# Side-chain changes in a minibinder against a PadR family regulator

The target was regulatory protein PadR, a PadR family transcriptional regulator from Entomoplasmatales.

Target sequence, possibly a single domain: MIILDLLRKQDYYAYELNKILNKFISINESTAYAIFKKLVDKGFVSYYLAESNNGPVRKYYKITKIGLMQLEEYLKNWEEFINSVQKFINENK

Starting minibinder, 90 residues: SESEFVDFIVRKAGGDLYALARSLFNFAQILLLTSEPGDSARVRRKADRLASRVLAEYARRYGPGSRRYRDAEIVARAFLLYVDRQLAAR

Here is the predicted structure of the unmutated complex.
């Protein structure tokens, strides 16, 4: 999951994270909102309010310990998936 | 919209099987994350529909006899098998 991997490296202002996701997977704002809400509801991500550089208070997303465990599971599942794709390709030669 | 999403996936991937596989895998993760545990049939139908639309776009852009289309078929099959496995585990 791209969201959890980005949040593993640093916390993100919600607006910035949505822009990054639009570049990678071309989703609308309502779909992005549903994903973030679900991640928070499952405890994978939390948020906090912080003042930006001399600006208004901003909402930041932060990965939780449970979210880090889920990211590990995602990476394991990705490895299995891509290996199966490569196996299918080899079998069709 | 969904049509724009399919177009984006196909344009970004083209002949790159890894990129196509990543895009479909990410969609599977989103679909499984945002669905209710009792919605296995609906999830499977959505996965089928996406796979069908992606393959149709590959056929339209490159031709149904092209290598890019055949590679897309392989990835789409793996994607549907992955979704089926995840739904069975729920």
């Amino acid at each position: 999951m791209i969201i959890l991997d980005l949040l593993r490296k640093q916390d993100y202002y919600a607006y910035e994270l949505n822009k990054i996701l639009n570049k990678f997977i071309s989703i609308n704002e309502s779909t992005a909102y549903a994903i973030f809400k679900k991640l928070v509801d499952k405890g994978f991500v939390s948020y906090y309010l912080a003042e930006s550089n001399n600006g208004p208070v901003r909402k930041y997303y932060k990965i939780t310990k449970i979210g880090l465990m889920q990211l590990e599971e995602y990476l394991k599942n990705w490895e299995e998936f891509i290996n199966s794709v490569q196996k299918f390709i080899n079998e069709n030669k | 919209s969904e049509s724009e999403f399919v177009d984006f996936i196909v344009r970004k991937a083209g002949g790159d099987l890894y990129a196509l596989a990543r895009s479909l895998f990410n969609f599977a993760q989103i679909l499984l994350l945002t669905s209710e545990p009792g919605d296995s049939a609906r999830v499977r139908r959505k996965a089928d529909r996406l796979a069908s639309r992606v393959l149709a776009e590959y056929a339209r852009r490159y031709g149904p006899g092209s290598r890019r289309y055949r590679d897309a078929e392989i990835v789409a099959r793996a994607f549907l098998l992955y979704v089926d496995r995840q739904l069975a585990a729920r």

Every structure and every shift in binding described here came from computation, and none was measured.

## Valine in place of Arg22, histidine in place of Ala78

The starting design served as the template, the best design so far, on which each candidate was built. Its Arg22, in helix 2, rested on the target's Trp78, and its Ala78, in helix 4, on the target's Phe88. With valine and histidine at these positions, the binder was predicted to bind far less tightly, and both changes were dropped. No reliable placement on the target emerged. Lost cover for the tryptophan or crowding by histidine could each have been responsible.

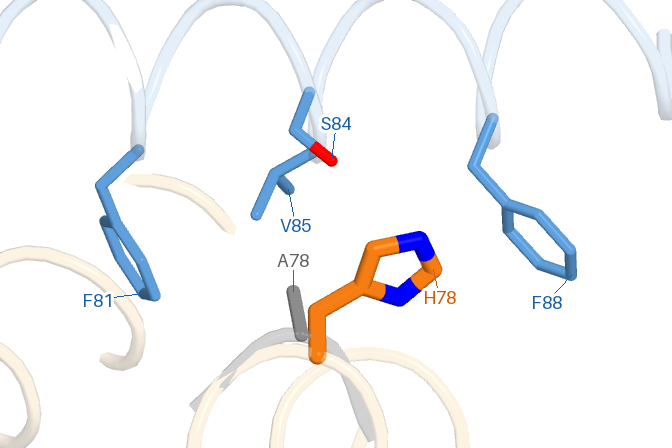
Histidine (orange) in place of the binder's Ala78 (gray), with target residues Phe81, Ser84, Val85 and Phe88 in blue. These views use one predicted model apiece and draw its polar contacts as dashes; the discussion ignores those that don't recur across predictions.

## Arginine in place of Ala21

The binder's Ala21, in helix 2, lightly brushed the target's Trp78, Phe81 and Ile82. With arginine in place, predicted binding fell steeply, so alanine stayed. The complex could not be modelled with confidence. A long, charged side chain probably found neither room nor a polar partner against this hydrophobic patch.

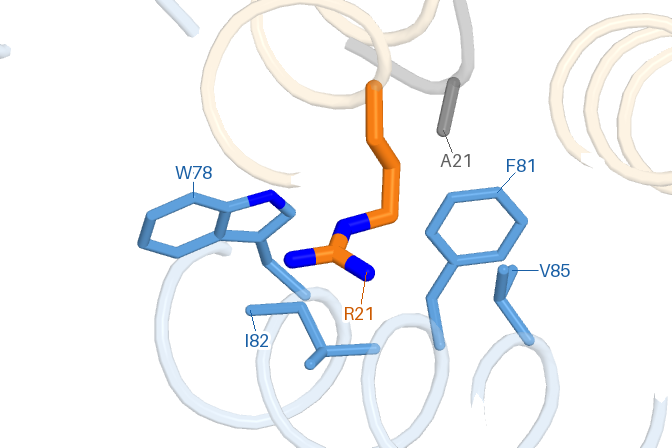
Arginine in place of the binder's Ala21, with target residues Trp78, Phe81, Ile82 and Val85.

## Tryptophan in place of Phe8

In binder helix 1, Phe8 lay against the target's loop residues Ile25 and Ser26. The prediction was that tryptophan left binding essentially unchanged, and the template stood. The larger ring kept both contacts and also reached the target's Phe24, which suggested that extra aromatic surface here was worth little.

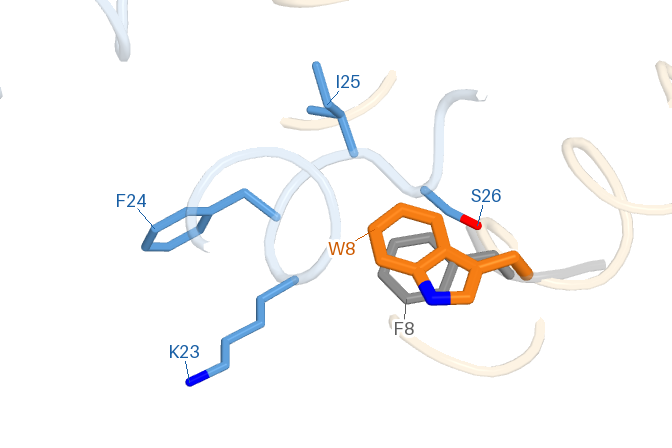
Tryptophan in place of the binder's Phe8, with target residues Lys23, Phe24, Ile25 and Ser26.

## Asparagine in place of Phe8, valine in place of Ile30

This candidate altered Phe8, beside the target's Ile25 and Ser26, and Ile30 of helix 2, which met the target's Ile35. Following the changes to asparagine and valine, the modelled complex was about equally stable, and neither was kept. Valine still reached Ile35, whereas asparagine made no lasting contact. The ring at position 8 therefore seemed dispensable.

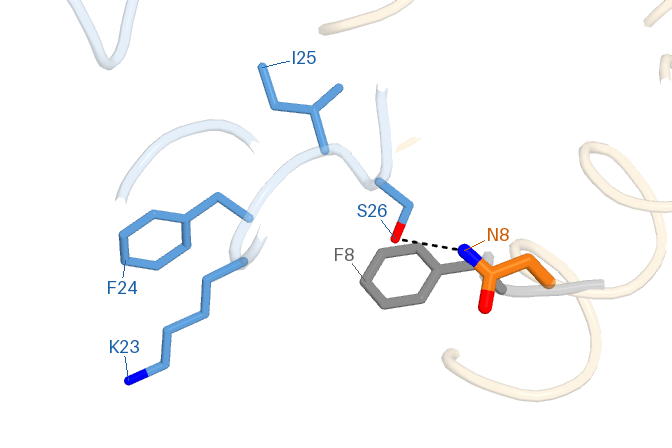
Asparagine in place of the binder's Phe8, with target residues Lys23, Phe24, Ile25 and Ser26.

## Glutamine in place of Tyr18, phenylalanine in place of Gln29

On binder helix 2, Tyr18 covered the target's Trp78 and Ile82, while Gln29 leaned on the target's Tyr74. The variant with glutamine and phenylalanine showed poorer predicted binding and was set aside. Its position on the target was uncertain, so the contacts could not show whether removing one ring or adding the other did the harm.

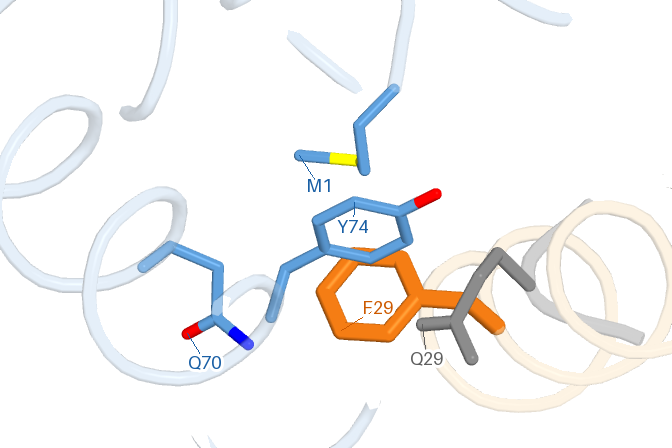
Phenylalanine in place of the binder's Gln29, with target residues Met1, Gln70 and Tyr74.

## Phenylalanine in place of Ala21

The binder's Ala21, just within reach of the target's Trp78, Phe81 and Ile82, was exchanged for an aromatic residue. Carrying phenylalanine, the binder greatly underperformed the template in predicted binding, and the change was discarded. No dependable bound arrangement was found. Since a hydrophobic ring fared as badly as charged arginine, size was the likely problem: a methyl group may be about all that fits here.

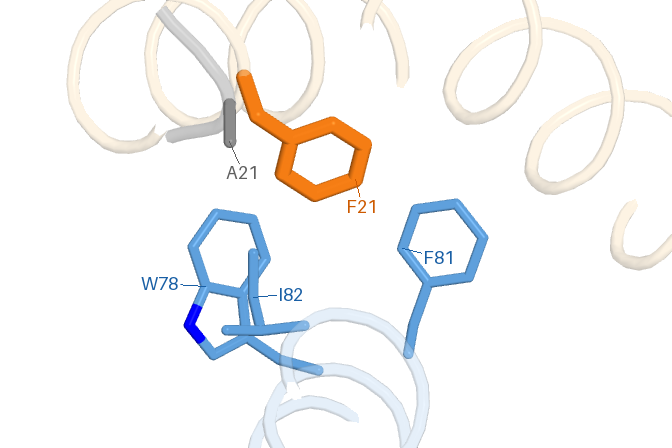
Phenylalanine in place of the binder's Ala21, with target residues Trp78, Phe81 and Ile82.

## Aspartate in place of Leu81

Leu81, in binder helix 4, sat against the target's Phe88. With aspartate there, the binder was predicted to bind about as tightly, and leucine was retained. The short acidic side chain had no steady partner on the target. This position probably lay at the rim, where a charge could remain in water.

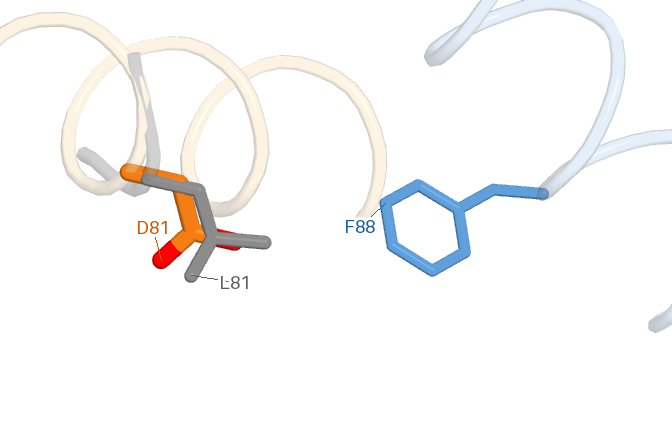
Aspartate in place of the binder's Leu81, with the target's Phe88.

## Methionine in place of Phe25

The binder's Phe25, in helix 2, nestled among the target's Tyr74, Asn77, Trp78 and Phe81. With methionine in place, computed binding fell sharply, and the change was rejected. The binder could not be placed reliably. Methionine is hydrophobic but flexible, and it probably could not reproduce the fit of a flat, rigid ring among aromatic neighbours.

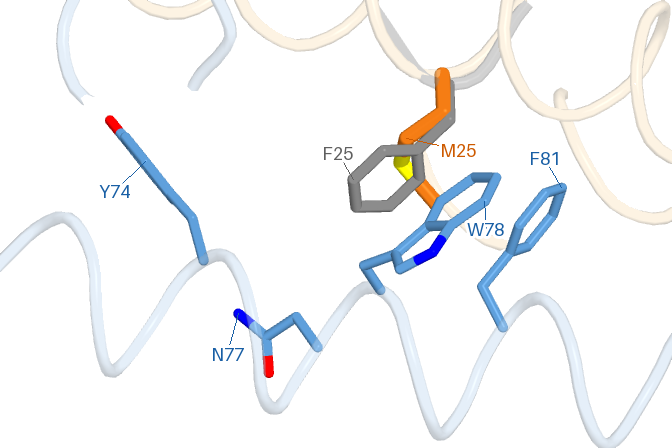
Methionine in place of the binder's Phe25, with target residues Tyr74, Asn77, Trp78 and Phe81.

## Glutamine in place of Phe25

Here a polar amide replaced the same binder ring, which had contacted the target's Tyr74, Asn77, Trp78 and Phe81. The computed expectation was that glutamine weakened binding, so phenylalanine remained. The bound structure was again uncertain. Loss of aromatic packing would account for both replacements, though nothing in the contacts explained why glutamine cost less than methionine.

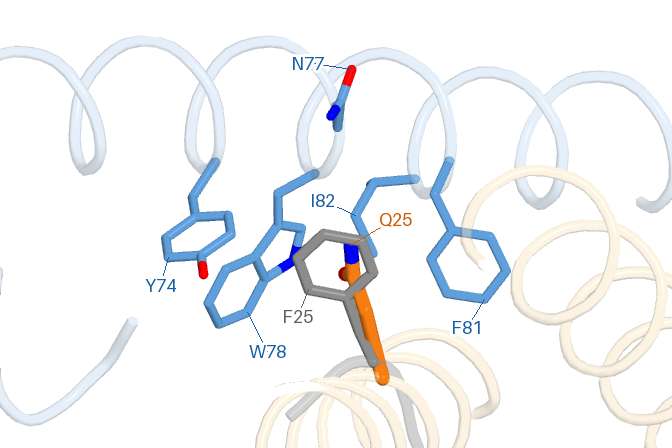
Glutamine in place of the binder's Phe25, with target residues Tyr74, Asn77, Trp78, Phe81 and Ile82.

## Isoleucine in place of Tyr18, serine in place of Ile30

In the template, Tyr18 touched the target's Trp78 and Ile82, and Ile30 touched the target's Ile35. Following the changes to isoleucine and serine, the complex was predicted to be about as stable, and the template stood. Isoleucine held on to Ile82 alone, and serine made no persistent contact. Apparently neither the ring at position 18 nor the hydrophobic group at 30 was essential.

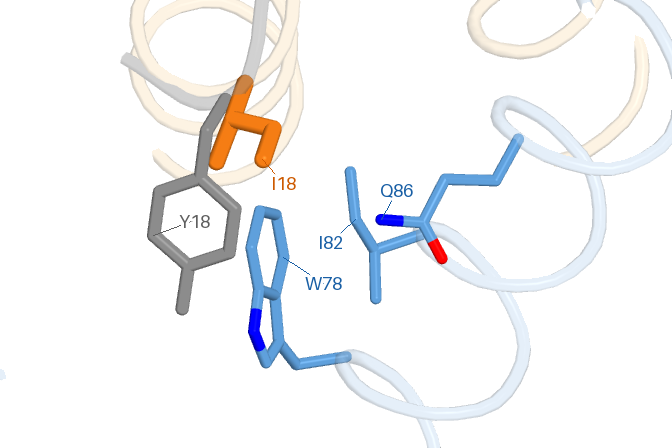
Isoleucine in place of the binder's Tyr18, with target residues Trp78, Ile82 and Gln86.

## Tyrosine in place of Phe79, alanine in place of Gln86

On binder helix 4, Phe79 met the target's Phe81, and Gln86 grazed the target's Asn77. The variant with tyrosine and alanine showed essentially unchanged predicted binding and was not adopted. Tyrosine preserved the contact with Phe81, while alanine had no lasting partner. The pair was probably neutral because the ring survived and the lost contact was marginal.

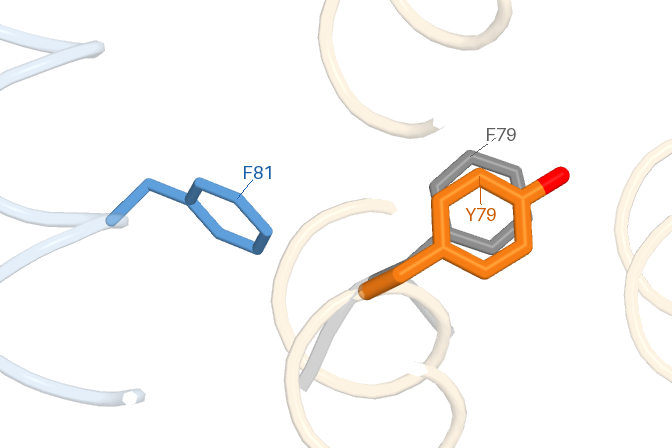
Tyrosine in place of the binder's Phe79, with the target's Phe81.

## Histidine in place of Arg22, methionine in place of Phe25

The binder's Arg22 and Phe25 both bore on the target's Trp78, and Phe25 also met the target's Tyr74, Asn77 and Phe81. Carrying histidine and methionine, the candidate fell far short of the template in predicted binding and was dropped. It yielded no trustworthy complex. Methionine alone had been similarly damaging, so histidine's effect could not be judged.

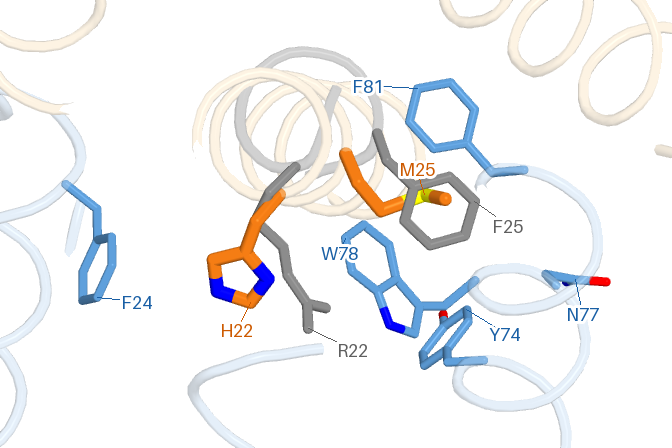
Histidine and methionine in place of the binder's Arg22 and Phe25, with target residues Phe24, Tyr74, Asn77, Trp78 and Phe81.

## Leucine in place of Phe5

Phe5, early in binder helix 1, only skimmed the target's Ser26. With leucine there, the binder appeared in the prediction to bind about as tightly, and the change was not kept. Leucine made no regular contact with the target, and there had probably been little to lose.

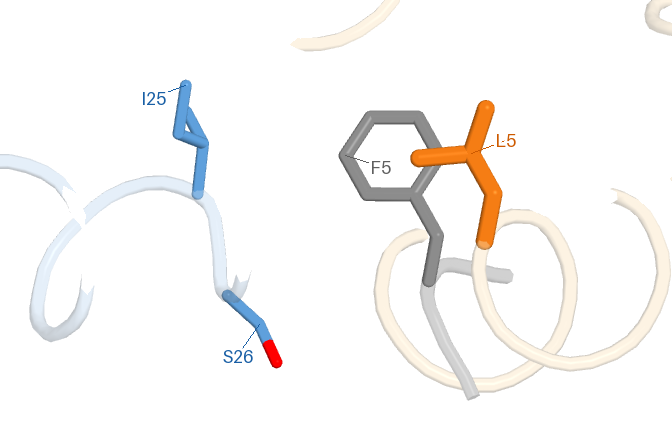
Leucine in place of the binder's Phe5, with target residues Ile25 and Ser26.

## Leucine in place of Ile74

Ile74, in binder helix 4, pressed against the target's Phe88, Ile89 and Asn92. With leucine in place, predicted binding stayed roughly level, and the template stood. Leucine kept Ile89 and Asn92 but let go of Phe88, while the binder's Ala78 gained contact with the target's Val85. Rearranging the same bulk seemed merely to trade one contact for another.

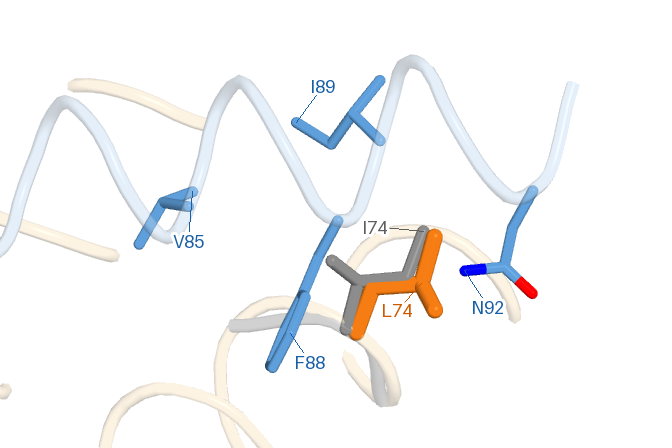
Leucine in place of the binder's Ile74, with target residues Val85, Phe88, Ile89 and Asn92.

## Alanine in place of Ile74

The binder's Ile74, against the target's Phe88, Ile89 and Asn92, was next cut back to a methyl group. The prediction was that alanine strengthened binding, and this candidate became the template. Alanine still touched Phe88 and Ile89, and the backbone of the binder's Arg70 gained a hydrogen bond to the target's Asn92.

Farther away, the binder's Phe25 exchanged the target's Tyr74 for Met1, and the binder's Asn26 lost its hydrogen bond to that tyrosine and settled against the target's Ile2. The smaller side chain may have let the whole binder reseat in a way that equally bulky leucine could not.

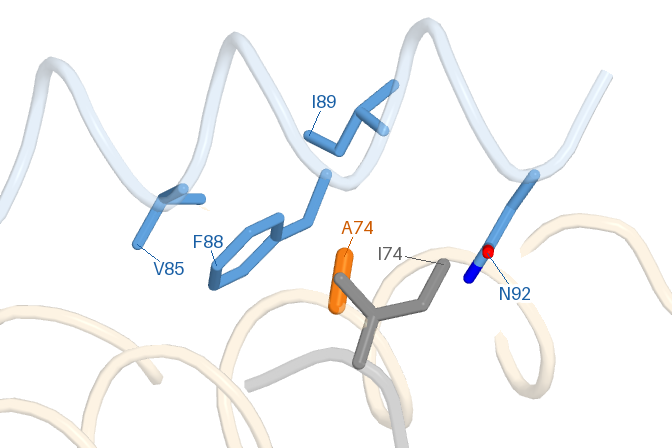
Alanine in place of the binder's Ile74, with target residues Val85, Phe88, Ile89 and Asn92.

## Arginine in place of Phe25, glutamate in place of Tyr82

In the new template, Phe25 contacted the target's Met1, Asn77, Trp78 and Phe81. Tyr82, in binder helix 4, lay against the target's Asn77 and Phe81 and hydrogen-bonded to the former. Following the changes to arginine and glutamate, the modelled complex was far less stable, and both were discarded. No convincing placement remained. Putting charges on this largely aromatic surface was the likely cause, though each change's share was unknown.

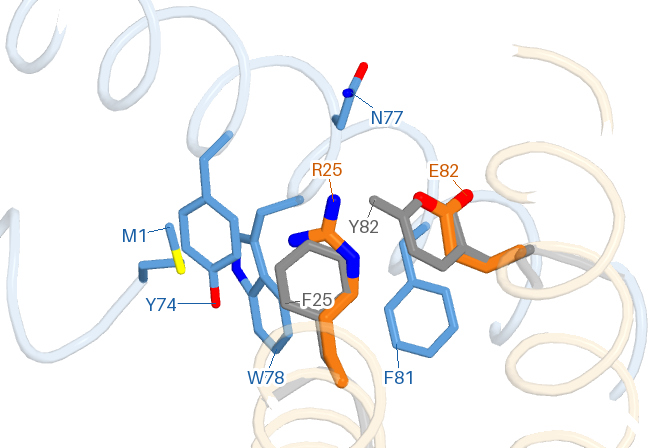
Arginine and glutamate in place of the binder's Phe25 and Tyr82, with target residues Met1, Tyr74, Asn77, Trp78 and Phe81.

## Leucine in place of Thr34

Thr34, in binder helix 2, made only glancing contact with the target's Ile35. The leucine variant showed better predicted binding and became the template, with Ala74 retained. Leucine lay against the target's Ala34 and Ile35, and the binder's neighbouring Leu33 now reached Ile35 too. A longer, nonpolar side chain probably covered this hydrophobic patch better than small, polar threonine.

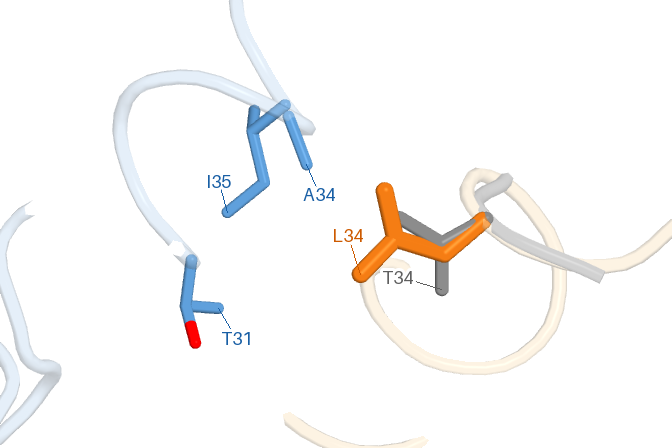
Leucine in place of the binder's Thr34, with target residues Thr31, Ala34 and Ile35.

## Glutamine in place of Phe5, glutamate in place of Phe27

The binder's Phe5 brushed the target's Ser26, while Phe27, in binder helix 2, had no consistent target contact. Carrying glutamine and glutamate, the binder outperformed the template in predicted binding, and both changes were kept. Glutamine made no lasting contact, glutamate just reached the target's Ile25, and the binder's Lys12 lost its hydrogen bond to the backbone of the target's Phe24. These contacts did not explain the gain, and neither change could be credited alone.

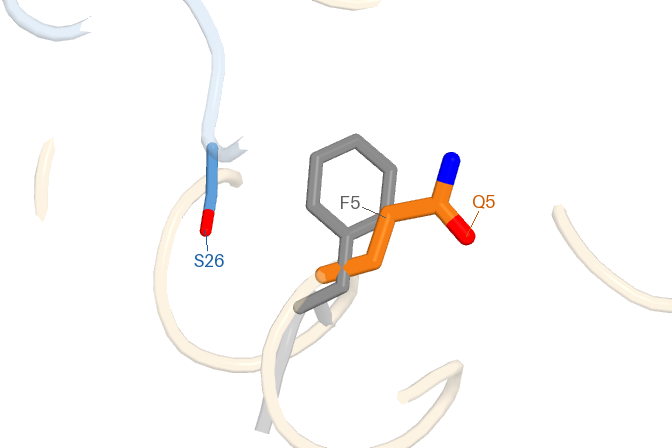
Glutamine in place of the binder's Phe5, with the target's Ser26.

## The resulting design and what the predictions favored

The best design carried glutamine in place of Phe5, glutamate in place of Phe27, leucine in place of Thr34 and alanine in place of Ile74. It was predicted to bind far better than the starting design, and its interface was modelled with confidence.

Final sequence: SESEQVDFIVRKAGGDLYALARSLFNEAQILLLLSEPGDSARVRRKADRLASRVLAEYARRYGPGSRRYRDAEAVARAFLLYVDRQLAAR

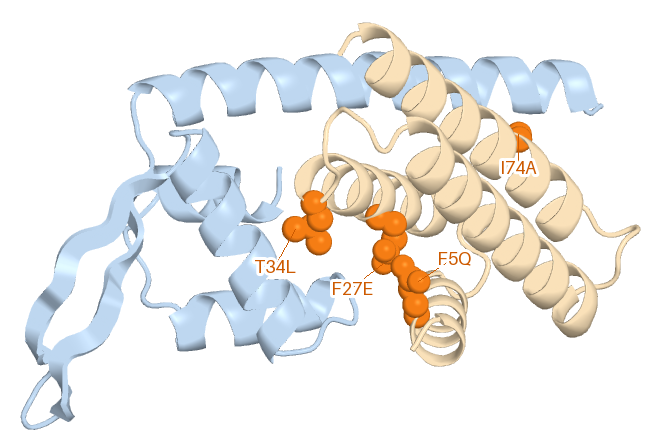
The whole final complex, with the target in pale blue, the binder in pale orange and the side chains that differ from the start as orange spheres.

The predictions favored a largely hydrophobic face, formed by binder helices 2 and 4, against the target's helical stretch from Tyr74 to Asn92. They favored phenylalanine at binder position 25, against the target's Trp78 and Phe81, with small alanines at binder positions 21 and 74. Leucine at 34 extended that face onto the target's Ala34 and Ile35. The binder's Arg22, Gln29, Ala78 and Tyr82 also lined the interface and seemed prudent to keep, although each was changed only as part of a pair.

Binder positions 8, 18, 30, 79 and 81 tolerated the replacements in at least one candidate, and polar residues at 5 and 27 were favored together. The predictions argued against bulk at position 21, against giving up the ring at 25, and against charged replacements for the aromatic pair at 25 and 82.